A minibinder against a DUF1579 domain-containing protein

The target, from a Planctomycetota bacterium: MTDQTAPPMPKPTAEHRLLKDHAGTWKVACKFYMEPGQPPMETNATEKIEMIGEFWTVSRYETSMMGAPFIGAATLGFEPHSGKFVSTWIDSMMPVLCQLSGKQKGDTLTLEGEFFSCMTNSVLKHRTTEKHISKNERIFEMFCVMPDGKELKMMTNHYKRA

The 89-residue starting binder: GPSPFPPPVGLTEEQRKLMRELPEVGKELISKLKDPDKKMEIFRAFVYQYGKLYRLFLKAQKGEVKKSAKELLEIAKNNLEEKVNELKK

A model of the two together, with the target as the first chain:
Amino acid sequence: MTDQTAPPMPKPTAEHRLLKDHAGTWKVACKFYMEPGQPPMETNATEKIEMIGEFWTVSRYETSMMGAPFIGAATLGFEPHSGKFVSTWIDSMMPVLCQLSGKQKGDTLTLEGEFFSCMTNSVLKHRTTEKHISKNERIFEMFCVMPDGKELKMMTNHYKRA
Amino acid sequence: GPSPFPPPVGLTEEQRKLMRELPEVGKELISKLKDPDKKMEIFRAFVYQYGKLYRLFLKAQKGEVKKSAKELLEIAKNNLEEKVNELKK
Repeated sequence: MTDQTAPPMPKPTAEHRLLKDHAGTWKVACKFYMEPGQPPMETNATEKIEMIGEFWTVSRYETSMMGAPFIGAATLGFEPHSGKFVSTWIDSMMPVLCQLSGKQKGDTLTLEGEFFSCMTNSVLKHRTTEKHISKNERIFEMFCVMPDGKELKMMTNHYKRA
Repeated sequence: GPSPFPPPVGLTEEQRKLMRELPEVGKELISKLKDPDKKMEIFRAFVYQYGKLYRLFLKAQKGEVKKSAKELLEIAKNNLEEKVNELKK
């Protein structure tokens, strides 16, 4: 009576379908906060995001920092078994694999992870938020938790579809 | 993606003022190069020196460093200048 010829292929969930809104080319206004109470360093980036199948995005992020090229790459997906979004980041700057995971509530995806900071020469907790404004606009922010427990904003990326 | 410039928490105002000089030196040195790969190399060297200077300033507050904050900054600047000279060959 029960069909056991093969498990069905995984099917995209609603969370996977939401990832499609990330695909495309984005112009990014970047703010890097080097010191509380001081103006951020500002630059512009381009991010190109593609779907890999139905479950993942992969992105390439390009900008100039202090006049030097900076290249990054990210993945984003959703794992139904854990109920979590998962993400990775690598870049041309540091040999550190950043791994983050978390959940979406309303229009905001919140991810957390612990990874090495060359500034403190230690592993720090990080938290990111990405607020969906429209299919053509979103705001990304990253915070770190310093050893004294205070949370500091490190950067803001304001995305507009190119 | 994470910023390479986390805020220099825990420094005195004088140390923060000196820390602000290093990015300007880094920008100037990067501008002297034409090759994008060499620019990337100096940018990485700047981030290394910036983080090292931050940690040395924290150690100085604990009496663990004999050099003055200005001397520590000059060493970081000299290390960056030396790296640029190596890459210009």

The site was largely greasy, mostly strands and loops rich in methionine. The binder's N-terminal loop lay against target residues including Phe32, Trp89 and Met155, while its first two helices covered Met66, Met93 and Met119. All structures and binding changes here were computed, not measured. In each contact below, the binder residue comes first and its partners belong to the target.

The first mutant was P6D+K27F. Pro6 had rested on Met119, and Lys27 on Met66. The predicted verdict was unfavorable. Asp6 hydrogen-bonded to Ser117 and Phe27 added Met41, but Val47 left Met93. Placing a carboxylate among sulfur-bearing side chains may have cost more than the hydrogen bond repaid.

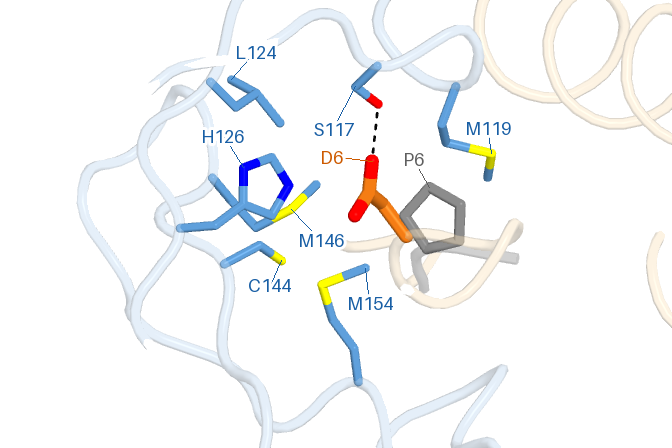
P6D near target Ser117 and Met119, with the old side chain gray, the new one orange and target residues blue. Throughout, dashed lines are the polar contacts of just the one model drawn; the text counts only contacts that most of the models share.

G1I+G51W replaced glycines that grazed Trp89 and Met119, respectively. It had a neutral influence on predicted binding. Ile1 packed against Phe32, Tyr61, Trp89 and Met155, and Trp51 against Cys118 and Met119, but Tyr50 lost Met119, perhaps offsetting the gains.

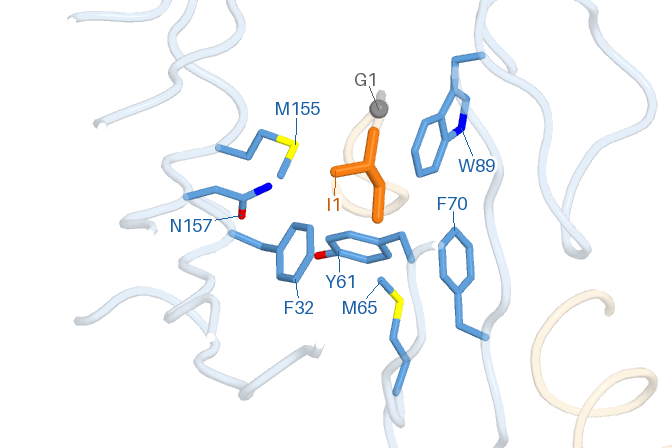
G1I with target Phe32, Tyr61, Trp89 and Met155.

S3R+G51A changed Ser3, which lay on Phe32, Met154 and Met155, and Gly51, loosely against Cys118 and Met119. Predicted affinity rose, and this became the current lead. Arg3 packed on Trp89 and Cys98, while Pro2 shifted toward Tyr61 and Met155. Arginine suits an aromatic face, and Ala51 closed on Cys118 and Met119 with a helix-friendly methyl; either could have helped.

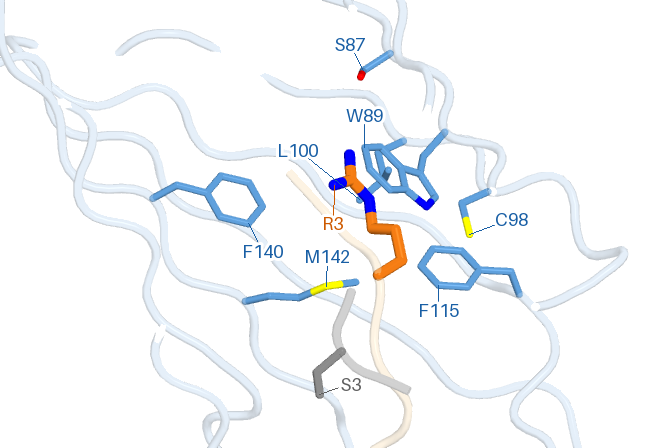
S3R near target Trp89 and Cys98, with the old binder laid onto the new pose.

R3S+F43L removed Arg3 from Trp89 and Cys98 and shrank Phe43, which sat among Met65, Met66, Ala68 and Met93. The model had it binding no differently. Ser3 returned to Phe32 and Met154, and Leu43 kept the same partners, suggesting that this patch needed no aromatic ring.

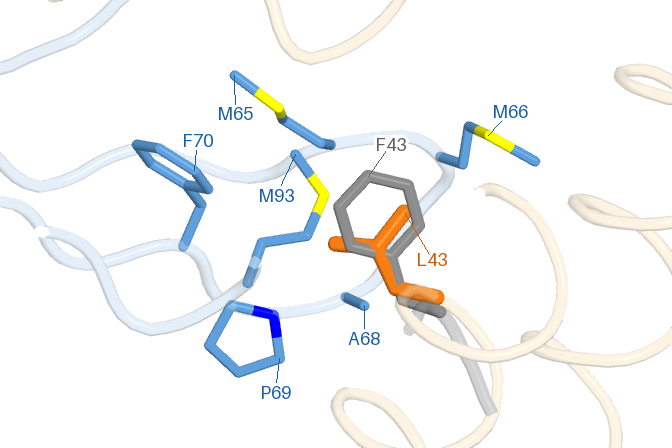
F43L among target Met65, Met66, Ala68 and Met93.

P23R+A51G altered Pro23, which brushed Met66, and Ala51, packed on Cys118 and Met119. Against the current lead, the computed outcome was flat. Arg23 reached Met34 while Gly51 loosened its hold, so either the methyl mattered little or the arginine compensated.

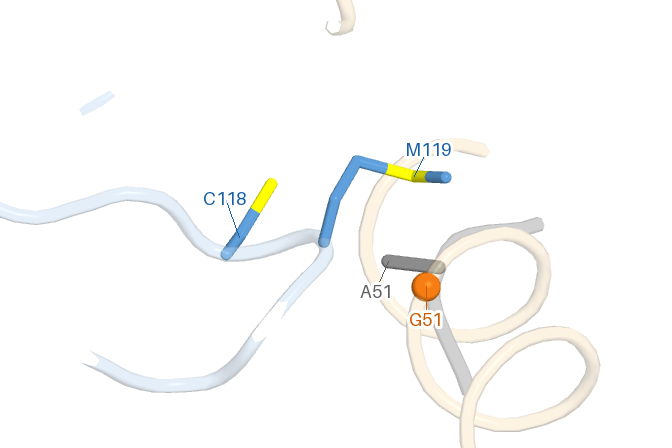
A51G beside target Cys118 and Met119.

R3S+P6V again took Arg3 off Trp89 and Cys98, and replaced Pro6, now against Met119, Cys144 and Met146. The predicted verdict was neutral. Ser3 touched Phe32, and Val6 preserved proline's contacts, as a similarly small hydrophobe might. Neither earlier edit had proved indispensable when reverted alongside another change.

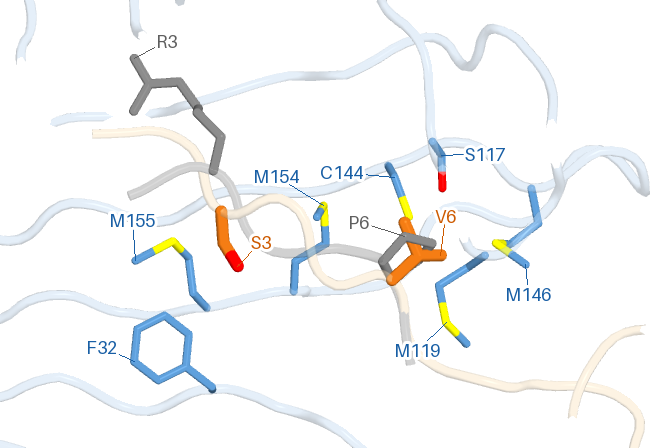
R3S+P6V with target Phe32, Met119, Cys144 and Met146.

P8L+R16L changed Pro8, only skimming Met34 and Met119, and Arg16, salt-bridged to Glu35. The pair favored binding in the model and joined S3R+G51A in the current lead. Leu8 formed a backbone-to-backbone hydrogen bond with Met34, while Leu16 kept nonpolar contact with Glu35. Proline lacks an amide hydrogen, so replacing it plausibly enabled that bond, though the edits were not tested separately.

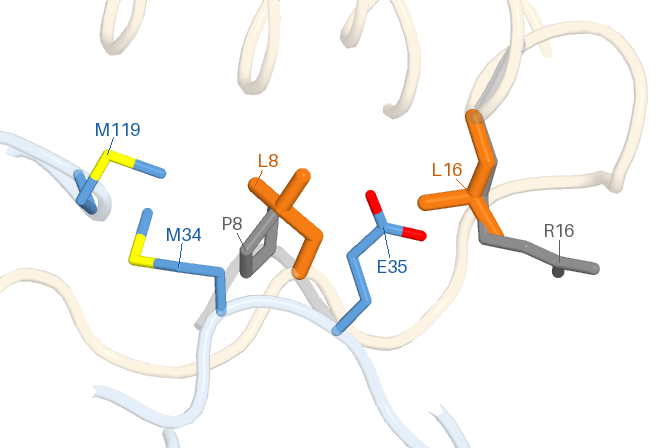
P8L+R16L near target Met34 and Glu35.

F43L+L56D revisited Phe43, on the patch from Met65 to Ala68 and Met93, and changed Leu56, which had no lasting partner. Predicted affinity held. Leu43 gave up Met66 but kept the rest, and Asp56 stayed clear of the target, probably why its charge was tolerated.

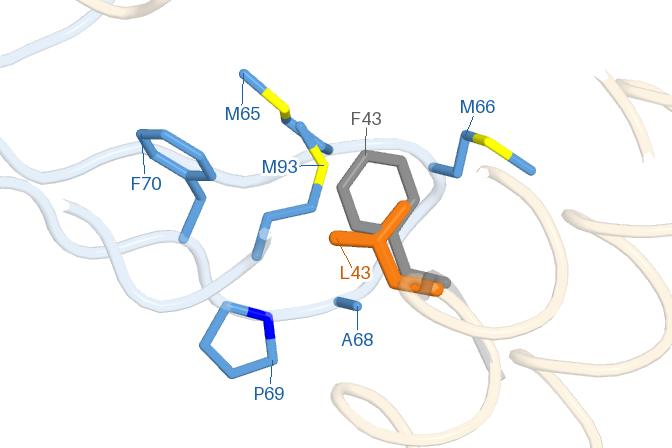
F43L with target Met65, Met66 and Met93.

L16F+F43L paired the same Phe43 edit with enlargement of Leu16, which leaned on Glu35. The binder was predicted to bind no differently. Phe16 also reached Pro36, and Leu43 again lost Met66; apparently these peripheral contacts mattered little or canceled.

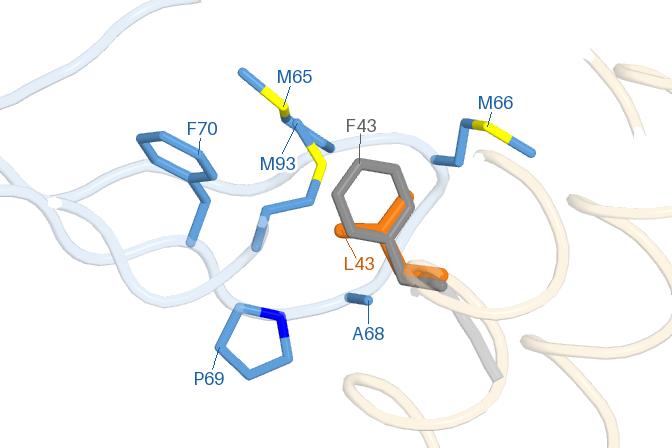
F43L beside target Met66, Ala68 and Met93.

K27R+A51E changed Lys27, against Met66, and Ala51, against Cys118 and Met119. The computed outcome was negative. Both replacements kept those partners, but Arg55 lost Thr120 and Asn121, and Pro6 lost Cys144. Since glycine and tryptophan had been tolerated at binder position 51, charge on this nonpolar patch was the likelier culprit, although Arg27 could have contributed.

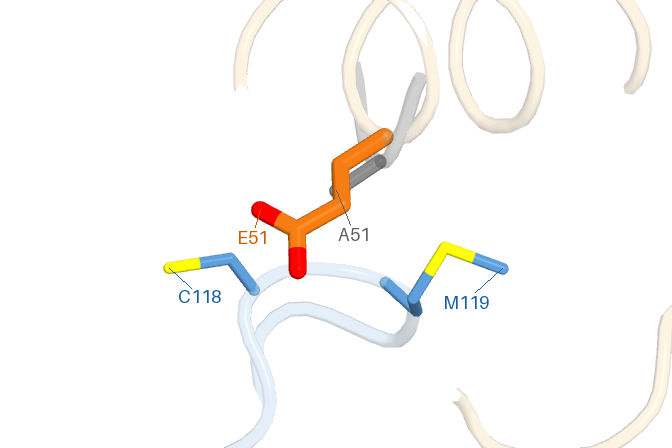
A51E against target Cys118 and Met119.

P2V+A51W replaced Pro2, nestled among Phe32, Tyr61, Phe70, Trp89 and Met155, and Ala51, on Cys118 and Met119. The predicted verdict was neutral. Val2 retained all but Phe32, and Trp51 found no new partner. Valine was probably compact enough to stand in for proline.

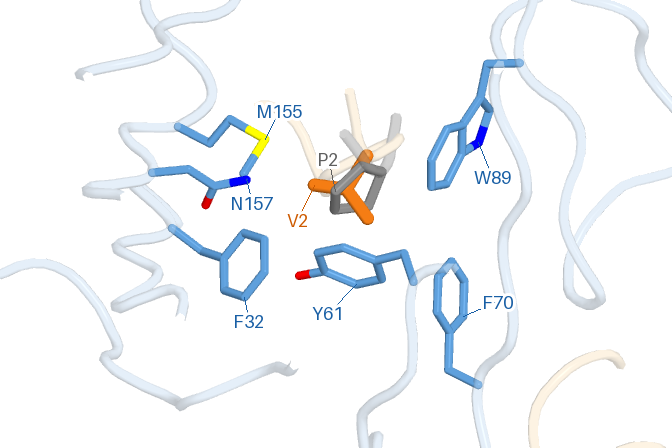
P2V among target Tyr61, Phe70, Trp89 and Met155.

P2L+R44Y changed Pro2 in that aromatic pocket and Arg44, which hydrogen-bonded to the Ser92 backbone and packed on Met93. It strongly disfavored predicted binding. Leu2 traded Trp89 and Met155 for Met65, and Tyr44 lay on Met93 and Met94 without the hydrogen bond. Leucine may have been too long to seat properly, or tyrosine too bulky.

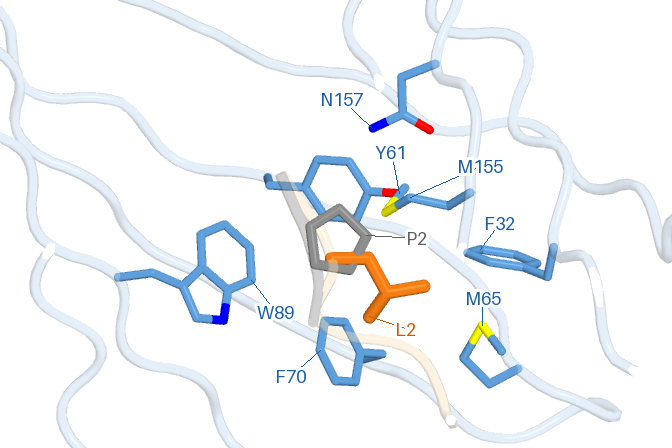
P2L with target Phe32, Met65, Trp89 and Met155.

P2Q+K39Y altered the same Pro2 along with Lys39, which lay across Ala68 and Pro69. Predicted affinity fell, despite Arg3 gaining a salt bridge to Asp91. Gln2, like leucine, left Trp89 for Met65. Tyr39 held only Ala68, Ile30 lost Gly67 and Ala68, and Met40 lost Pro69. Either a polar amide in the pocket or the loosened helices could explain it.

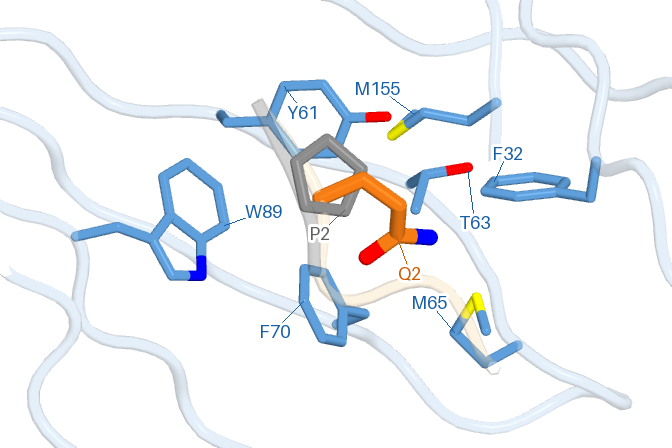
P2Q among target Phe32, Tyr61, Met65 and Trp89.

R3F+R44Q replaced Arg3, on Trp89, Cys98 and Phe115, and Arg44, on Ser92 and Met93. Modelled binding was about the same. Phe3 moved to Met65 and Phe70, while Gln44 kept both the backbone hydrogen bond and the packing. Neither positive charge seemed essential.

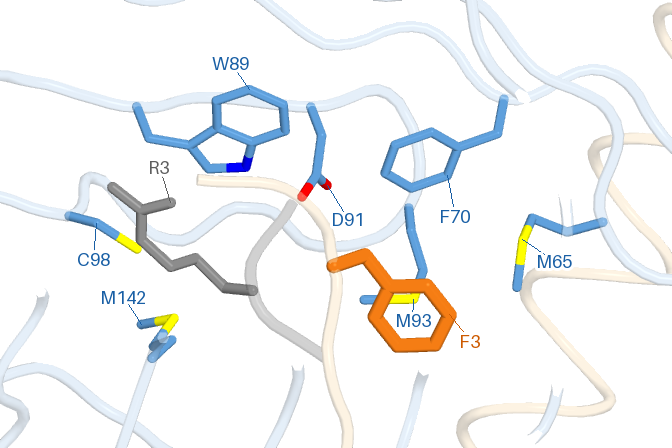
R3F with target Met65, Phe70 and Trp89.

M40V+R55Y changed Met40, on Pro69, and Arg55, which hydrogen-bonded to the Cys118 backbone and lay along Met119, Thr120 and Asn121. The computed outcome was negative. Val40 kept Pro69, but Tyr55 made no lasting contact, Tyr50 lost Met119 and Ile30 lost Ala68. Losing arginine's reach and hydrogen bond seemed the likelier cause.

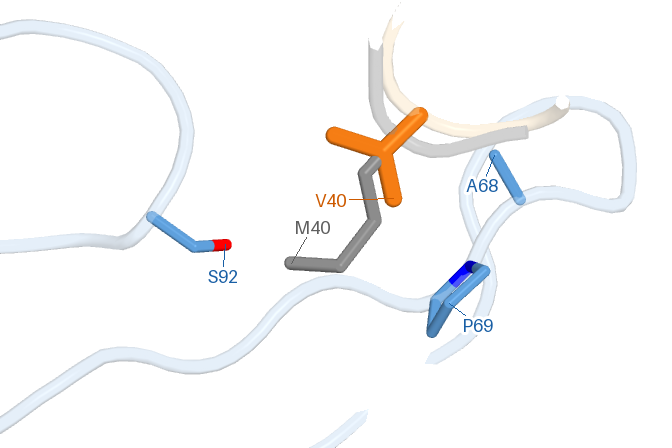
M40V beside target Ala68 and Pro69.

P6M+R44M replaced Pro6, against Met119, Cys144 and Met146, and Arg44, on Ser92 and Met93. The predicted verdict was neutral. Met6 preserved proline's contacts, and Met44 kept Met93 without bonding to Ser92. That bond therefore looked dispensable, and its loss alone was unlikely to explain the large drop with P2L+R44Y.

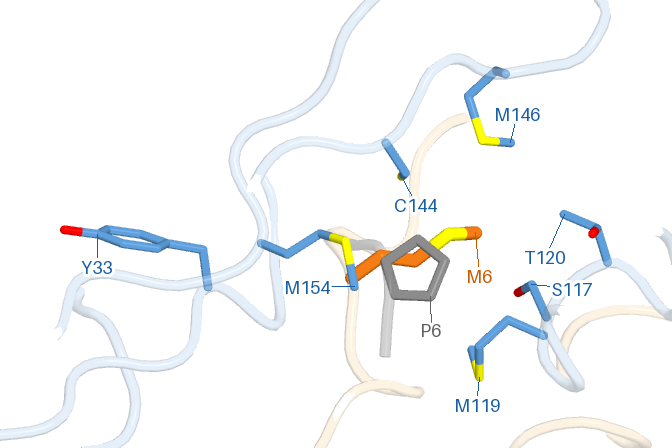
P6M among target Met119, Cys144 and Met146.

The best design overall carried S3R+P8L+R16L+G51A, with a confidently predicted interface and better predicted binding than the start: GPRPFPPLVGLTEEQLKLMRELPEVGKELISKLKDPDKKMEIFRAFVYQYAKLYRLFLKAQKGEVKKSAKELLEIAKNNLEEKVNELKK

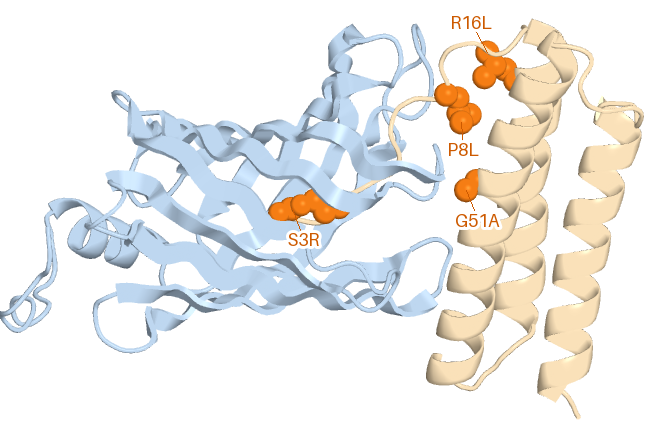
The final complex, with the target pale blue, the binder pale orange and side chains that differ from the start as orange spheres.

With every edit tested in a pair, the preferences remained inferences. In the binder's loop, the predictions favored compact proline or valine at position 2 against target Trp89, a hydrophobe at 6, and a backbone at 8 free to hydrogen-bond with target Met34. Arginine at 3 and leucine at 16 accompanied gains but appeared replaceable. Along the binder's helices, they favored phenylalanine or leucine at 43 on the methionine patch, an uncharged residue at 51, and arginine at 55 reaching the backbone of target Cys118. Position 44 accepted long, flexible side chains.

The predictions argued against acids at binder positions 6 and 51, leucine or glutamine at 2, and tyrosine at 55. Tyrosine at 39 or 44, valine at 40 and replacements of binder Lys27 appeared only in weaker-predicted mutants and warranted caution. Extra bulk generally brought no predicted gain on this methionine-rich surface.